Designing a minibinder against an Oscillospiraceae phosphoenolpyruvate–protein phosphotransferase

This site on phosphoenolpyruvate–protein phosphotransferase from Oscillospiraceae mixes methionines and aromatic rings with many acidic side chains, spread over helices and loops. A binder has to cover the greasy surface without stranding the nearby carboxylates, which are costly to take out of water. All structures and binding outcomes here are computer predictions, not measurements.

The target sequence, which may be one domain of the protein: MQTIHGKSILDQTVLGRLKFCRLAPPPPQPLPALHPEEEIQRFEQAQRLSVLELASLYDRTAKVIGEETASIFAIHAMMLEDNDFVQSVARIIRQEKTCAEWAVWETGGRLAAAFSKMDNLYMRARAVDFRDITYRVIWRLRGEHLLDPLRDGPAILVATEFLPSEVMELDRSRVVGILARKGSVDSHTAQLLQACRIPAMAEVDLDERWDGHTALLDGSRHRLYLDPDEETIRRLLPEERGEPVGCV

The starting binder, 94 residues long: SPLEEFLEFFISLARRFMRKFGRRGGRPDEFFEQLLDALENFDNNEEDFEKIEELLEQFANSGYNRRDRRYVNALARLFKTFRREWIEFRAERR

Folding the sequences together gives this model.
Amino acid sequence: MQTIHGKSILDQTVLGRLKFCRLAPPPPQPLPALHPEEEIQRFEQAQRLSVLELASLYDRTAKVIGEETASIFAIHAMMLEDNDFVQSVARIIRQEKTCAEWAVWETGGRLAAAFSKMDNLYMRARAVDFRDITYRVIWRLRGEHLLDPLRDGPAILVATEFLPSEVMELDRSRVVGILARKGSVDSHTAQLLQACRIPAMAEVDLDERWDGHTALLDGSRHRLYLDPDEETIRRLLPEERGEPVGCV
Amino acid sequence: SPLEEFLEFFISLARRFMRKFGRRGGRPDEFFEQLLDALENFDNNEEDFEKIEELLEQFANSGYNRRDRRYVNALARLFKTFRREWIEFRAERR
């Protein structure tokens, strides 16, 4: 049994298997675009699909949590459709003759970096929003889903960072908690995790060798027990079924 | 001030979005033109917040594209939230 420290977002205890997941797309390569107009059309299709998905996330979040919380997804859609974003993507495709994935990555990355360096707290918070929309468009360009949760048993998803849209797309019947290397307790992601009552721990020094191991997340003590012994499980998890942990 | 700087960014974003929205929604109406004018003339005061919120509610009820109504409602909610924070920010400076 190994004890790891982090910062809990919820004061809850959960037991599950660690599953490292690919929430952020791999950084794209600047592959040549032989037909820039076709690449722009690929981007426009992915953008339209992303806007439709954000509208669905808005509707679900508004029903479950409230319209004020859901408004983040409307902001994402407005940023994605904004001329500064769209023209930057198109310019890179036309001028550099590179694929849509690279143009989106470059555009979103530049904007996120610029906002992250501002002295203004409200402007710095936009860096996460640009990262969120960037990842969404790249996943749509690749024809893949944003999350690929496990088929078996309860899982604690592990990633470098969880974004607001990723939280709202979690399959809660399978996902009992999350671990992240990055994040803060006052982010939009943390607000969503709290509202959805999803046990989560941020600022964890992750090791990919943990994948598949059983873990006990002790929110009240801000720690994680890797391969916990039976005594620790019995002490921290009540055997009664009156308060289910990590299930519907 | 940092909050007012963010409001300028947000107002600019909302104005550009609403201009594109009007082109997609078919025929523009008088509320839409008034909304664009109010966004362009926003000067960080409570009367401007109230005007924009009122126009957003009226535009949402005008019977335009139902799909786009969620964006108008979201903008209305965001302006109410920003007004609340703006009022609190000014009160703290006193």

The binder docks with its first and fourth helices. On the first, F6, F9 and L13 cover a patch that includes target M78, M79, F115, Y122 and M123, while R16 pairs with target D82. On the fourth, R70, R77 and R84 pair with target D59, E67 and E68, respectively. Every change below is to the binder.

The first mutant changes Y to K at position 64 and R to E at position 77, and predicted binding improves over the starting design. Position 64 lies in a loop, clear of the target either way. On the fourth helix, R77 gives up its salt bridge to target E67, and E77 rests against target E68 and S71, despite sharing the charge of E68. Meanwhile binder E5 gains contact with target M118 and a hydrogen bond to the backbone of D119. This may offset the unfavorable charge, but neither change can be credited alone. Both carry forward into the best design so far.

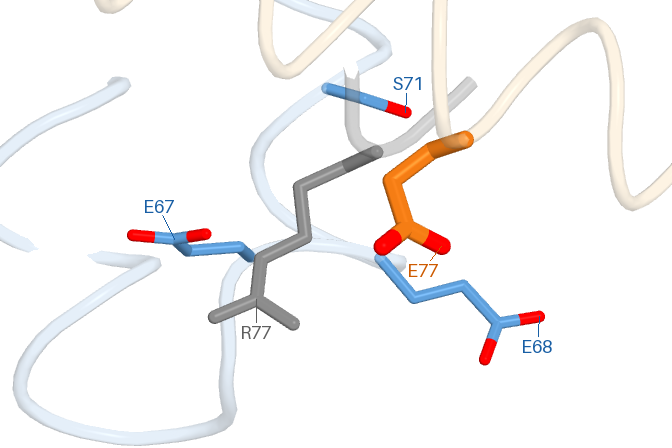
R to E at position 77 near target E67, E68 and S71, with the old side chain gray, the new one orange and target residues blue. Dashes in these pictures mark polar contacts in a single prediction; some don't hold up in repeat predictions, and the text doesn't count them.

With F to I at position 6 and K to Y at position 20, predicted affinity is far lower than for the best design so far. On the first helix, F6 lies against target N120, Y122 and M123, and K20 forms a salt bridge with target E81. The mutant cannot be placed reliably, plausibly because it loses both a broad ring and a complementary charge.

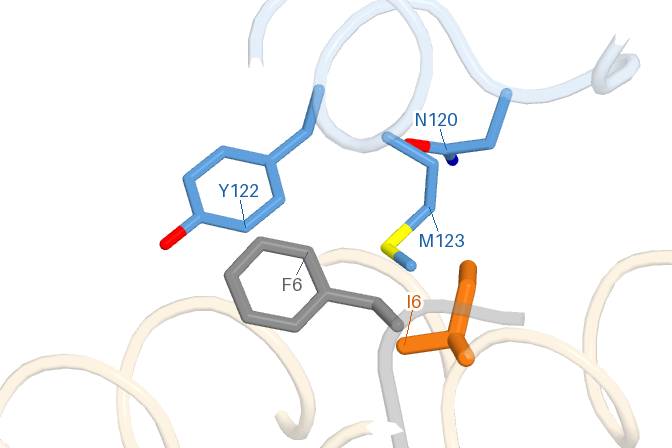
F to I at position 6, with target N120, Y122 and M123.

Binding after F to I at position 6, E to R at position 33 and F to L at position 59 is predicted to be weaker. I6 touches target M118 and M123 but leaves N120 and Y122, and binder E5 loses its hold on M118 and D119. Positions 33 and 59, on the second and third helices, stay off the target. The lost ring is the likeliest cause, though those changes could disturb the fold.

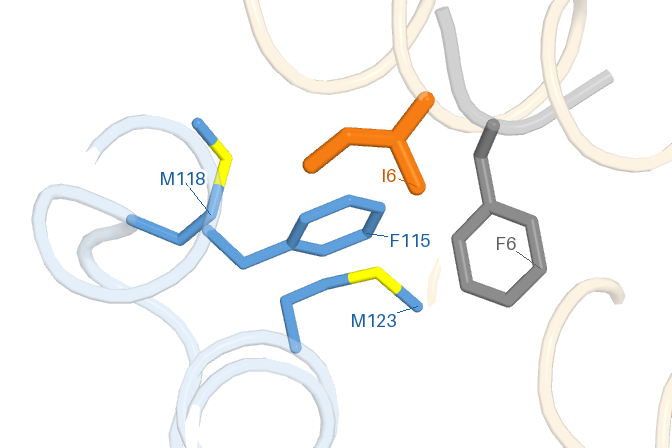
F to I at position 6, with target F115, M118 and M123, the old binder overlaid on the new pose.

For P to D at position 2 with R to A at position 70, the computed verdict is far worse. P2 nestles against target D119 and N120, its backbone hydrogen bonding to N120. R70 lies along target A55 and Y58 and pairs with D59. No dependable complex emerges. Aspartate may be repelled by D119, and alanine has neither the reach nor the charge of arginine.

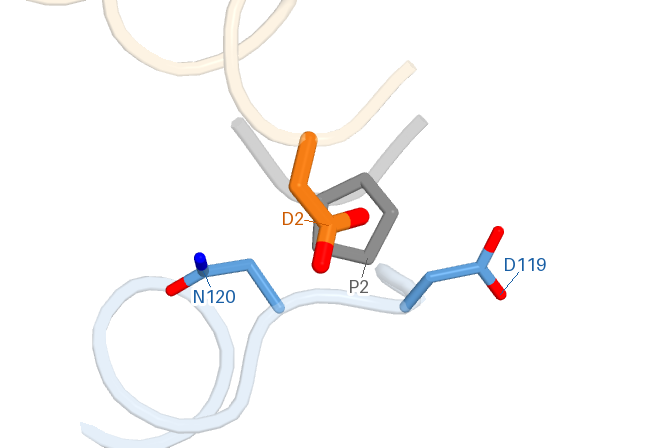
P to D at position 2, with target D119 and N120, the mutant overlaid on the earlier pose.

In the mutant with A to H at position 74 and T to I at position 81, the modelled bond with the target is much weaker. On the fourth helix, A74 sits against target S71 and T81 against target Y122. The mutant's placement is uncertain, but a ring may not fit where a methyl group does, and isoleucine removes the threonine hydroxyl.

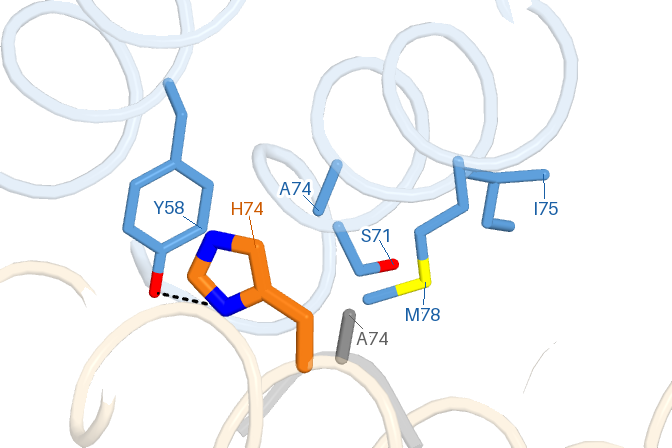
A to H at position 74, with target Y58, S71, A74, I75 and M78.

Next come F to Y at position 6, L to F at position 13 and L to T at position 75: predicted binding deteriorates sharply. Binder L13 and L75 meet target M78 from different helices, while F6 covers target Y122 and M123. The mutant finds no convincing arrangement. Added bulk at 13 or new hydroxyls at 6 and 75 could each spoil these greasy contacts.

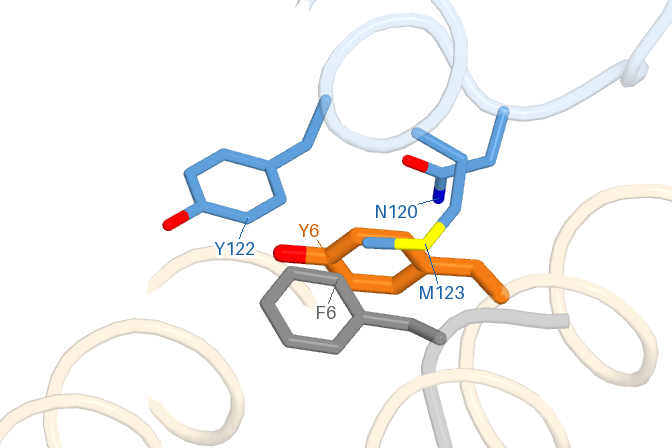
F to Y at position 6, with target N120, Y122 and M123, the mutant overlaid on the earlier pose.

The mutant with L to M at position 13 and E to R at position 85 has far lower predicted affinity. M13 keeps the contact with target M78. On the fourth helix, R85 leans on target Y122 in place of the hydrogen bond from E85 to target N120. Binder T81 loses Y122, and E5 loses target M118. The damage thus appears to center on that loop and the neighboring tyrosine, although methionine's flexibility may also cost something.

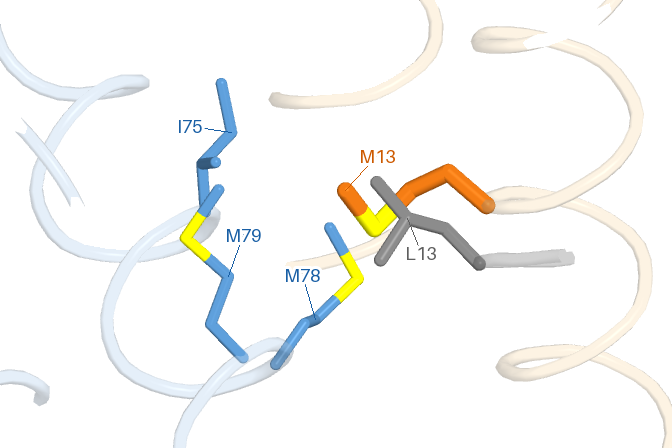
L to M at position 13, with target I75, M78 and M79.

Binding after R to Y at position 16 and R to L at position 66 is expected to be much weaker. Y16 still touches target D82 but gives up the salt bridges to D82 and D84. On the fourth helix, L66 drops the pairing with target D59. Binder P2 also loses target N120, which E5 and E8 now contact. Leaving those acids without replacement charges is a plausible cause.

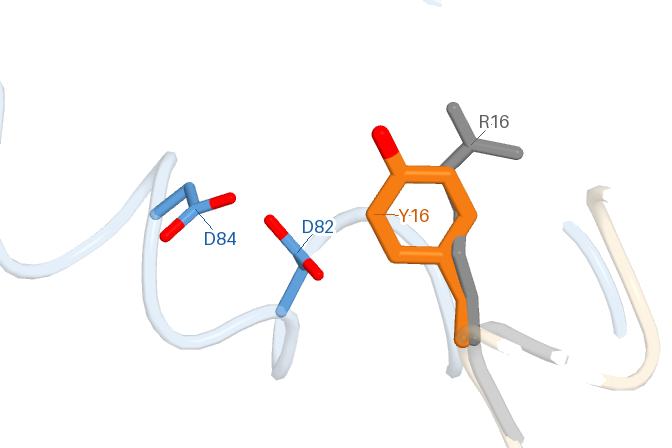
R to Y at position 16, with target D82 and D84, the old binder overlaid on the new pose.

For F to K at position 9, L to M at position 13 and E to D at position 77, the computed verdict is far worse. F9 fills a pocket of target M79, F115, M123 and R126, L13 touches target M78, and E77 touches target E68 and S71. The mutant's docking is unresolved. Lysine is the chief suspect, since it would bury a positive charge beside an arginine.

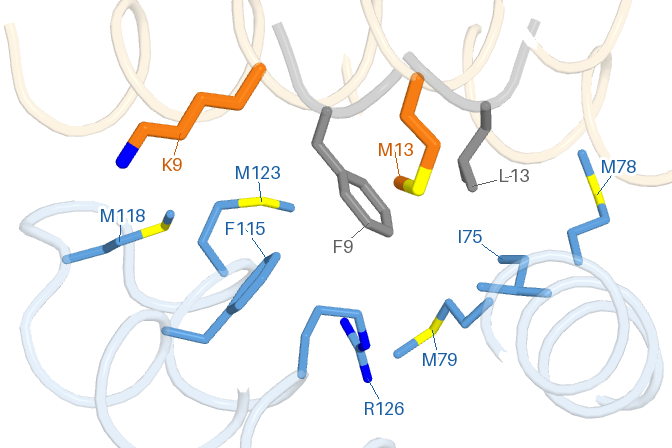
F to K at position 9 and L to M at position 13, with target I75, M78, M79, F115, M118, M123 and R126, the mutant overlaid on the earlier pose.

In the mutant with K to I at position 20 and E to D at position 77, the modelled bond is much weaker. Again no reliable complex forms. Isoleucine cannot replace the salt bridge to target E81. Aspartate keeps a negative charge near target E68, with less reach than glutamate and less tendency to form a helix. Either could be responsible.

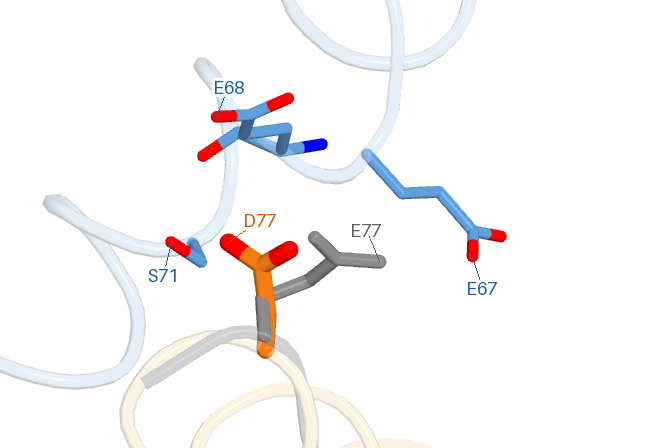
E to D at position 77, with target E67, E68 and S71, the mutant overlaid on the earlier pose.

With P to H at position 2 and F to I at position 6, predicted binding deteriorates. Neither new residue keeps a lasting contact, where the old pair covered target D119, N120, Y122 and M123. Binder E5 slips off target M118 and D119, and K20 loses its salt bridge to target E81, suggesting that the whole first helix sits less securely.

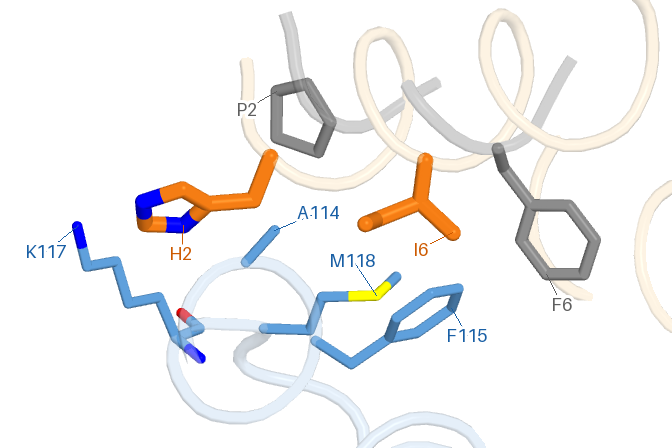
F to I at position 6 and P to H at position 2, with target A114, F115, K117 and M118, the old binder overlaid on the new pose.

Changing E to L at position 5 and F to V at position 9 gives far lower predicted affinity, with no trustworthy placement. E5 hydrogen bonds to the backbone of target D119 and N120, which a leucine side chain cannot do. Valine is greasy, but probably too short for the pocket that F9 fills between target M79, F115 and M123.

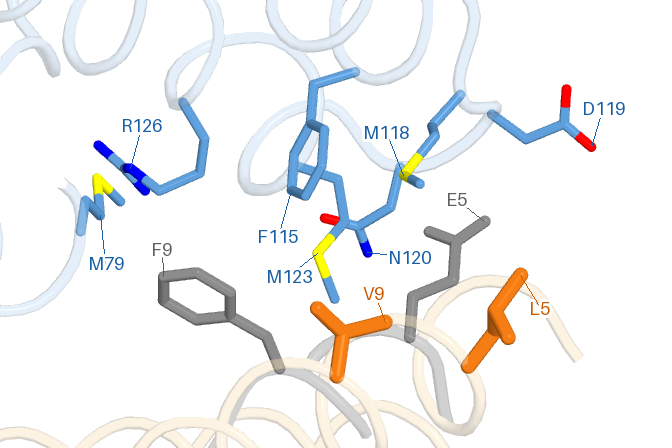
E to L at position 5 and F to V at position 9, with target M79, F115, M118, D119, N120, M123 and R126.

Binding after E to Y at position 5, E to H at position 77 and L to Y at position 78 is predicted to be much weaker. Y5 lies against target F115 and M118 without the backbone hydrogen bonds. H77 stays on target E68 and S71, while Y78 touches target I75 in place of Y122. Binder F9 shifts from target M123 and R126 toward F130. The new rings seem to unseat the binder, outweighing any relief of charge repulsion.

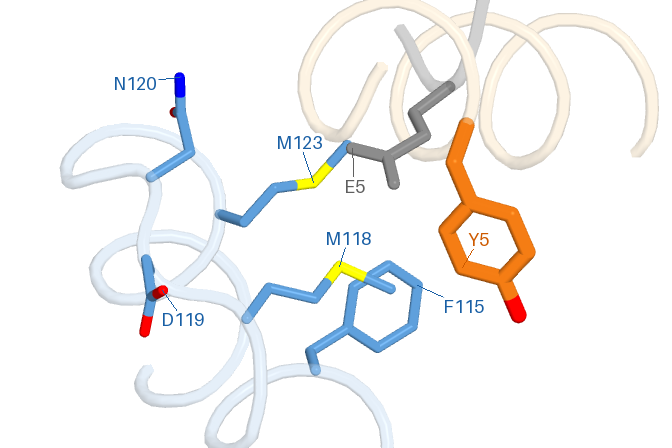
E to Y at position 5, with target F115, M118, D119, N120 and M123.

For L to M at position 3 with F to K at position 6, the computed verdict is far worse. L3 only grazes target N120, and M3 makes no lasting contact. K6 keeps target Y122 but loses N120 and M123, and binder P2 and E5 lose hydrogen bonds to that loop region. A charged, flexible chain is probably a poor substitute for the ring.

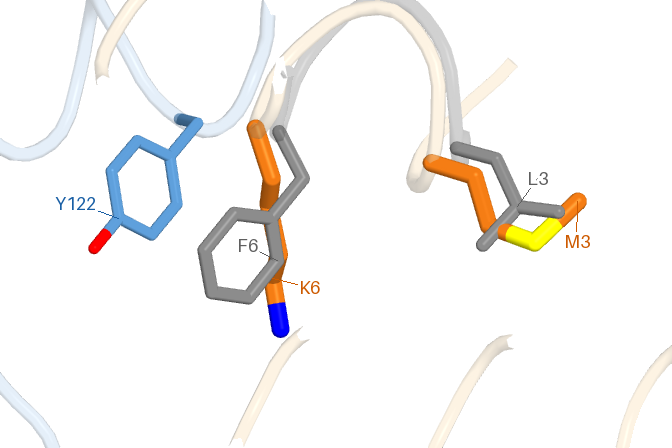
F to K at position 6 and L to M at position 3, with target Y122, the old binder overlaid on the new pose.

In the mutant with S to K at position 12, R to N at position 16 and D to Q at position 43, the modelled bond is stronger than in the best design so far. S12 has no lasting contact, but K12 takes over the salt bridges to target D82 and D84 from a turn earlier on the helix. N16 hydrogen bonds to D82, and loop position 43 stays off the target. Unlike in the Y16 mutant, the acids keep a positive partner and gain a polar one, which may explain the difference. All three changes carry forward.

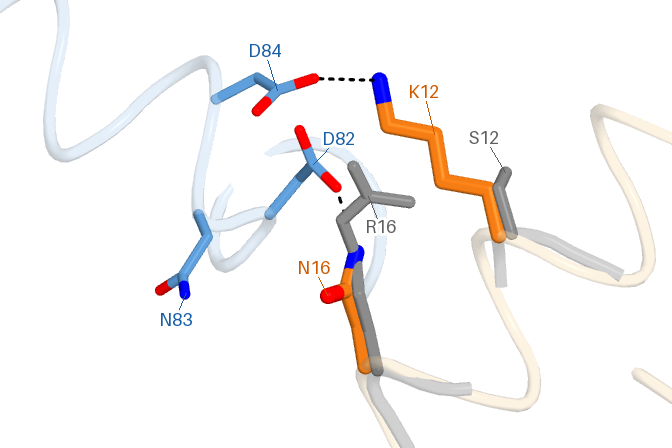
R to N at position 16 and S to K at position 12, with target D82, N83 and D84.

With P to A at position 2 and F to V at position 17, predicted binding deteriorates sharply against this updated design. A2 touches target N120 but loses D119 and the backbone hydrogen bond. V17, on the first helix, reaches target M78, which F17 does not steadily do here. Binder E85 loses its hydrogen bond to N120. Proline's rigidity may help seat the helix tip, or F17 may support the fold.

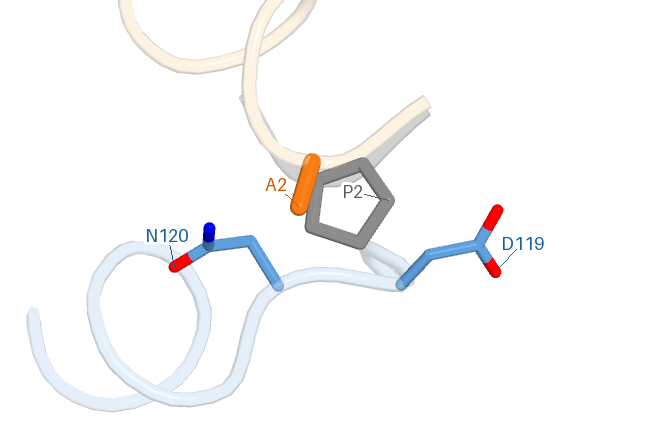
P to A at position 2, with target D119 and N120.

The best design overall carries K12, N16, Q43, K64 and E77, and is predicted to bind far better than the start, with a confidently modelled interface.

Its sequence: SPLEEFLEFFIKLARNFMRKFGRRGGRPDEFFEQLLDALENFQNNEEDFEKIEELLEQFANSGKNRRDRRYVNALAELFKTFRREWIEFRAERR

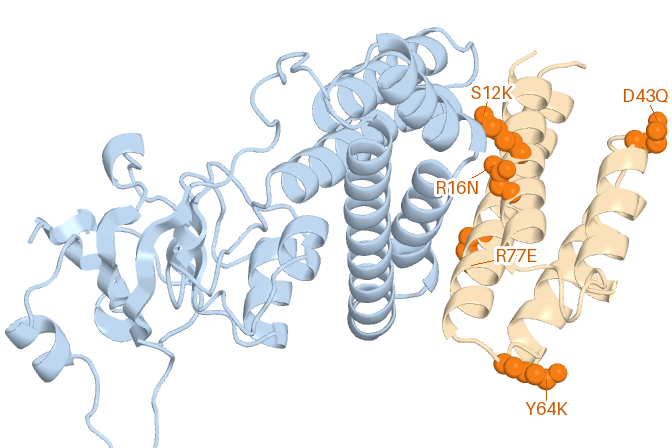
The final complex, with the target pale blue, the binder pale orange and side chains that differ from the start as orange spheres.

The predictions favor a greasy center with carefully placed polar edges, though every mutant combines changes, so individual preferences are inferences. Phenylalanines at binder positions 6 and 9 cover target Y122 and M123 and the pocket by M79 and F115, while leucines at 13 and 75 meet target M78. Binder P2, E5 and E85 hold the target's D119 and N120 loop with hydrogen bonds. On the fourth helix, small A74 faces target S71, and L78 and T81 rest on target Y122.

Around this center, the predictions favor K12 with N16 at target D82 and D84, K20 at target E81, and R66 and R70 at target D59. Positive charge is not required everywhere, since binder E77 is accommodated beside target E68. They disfavor shrinking or charging the central phenylalanines, adding bulk at 74 or 78, replacing P2 or E5, and removing the positive partners of target D59, E81, D82 or D84 without supplying others.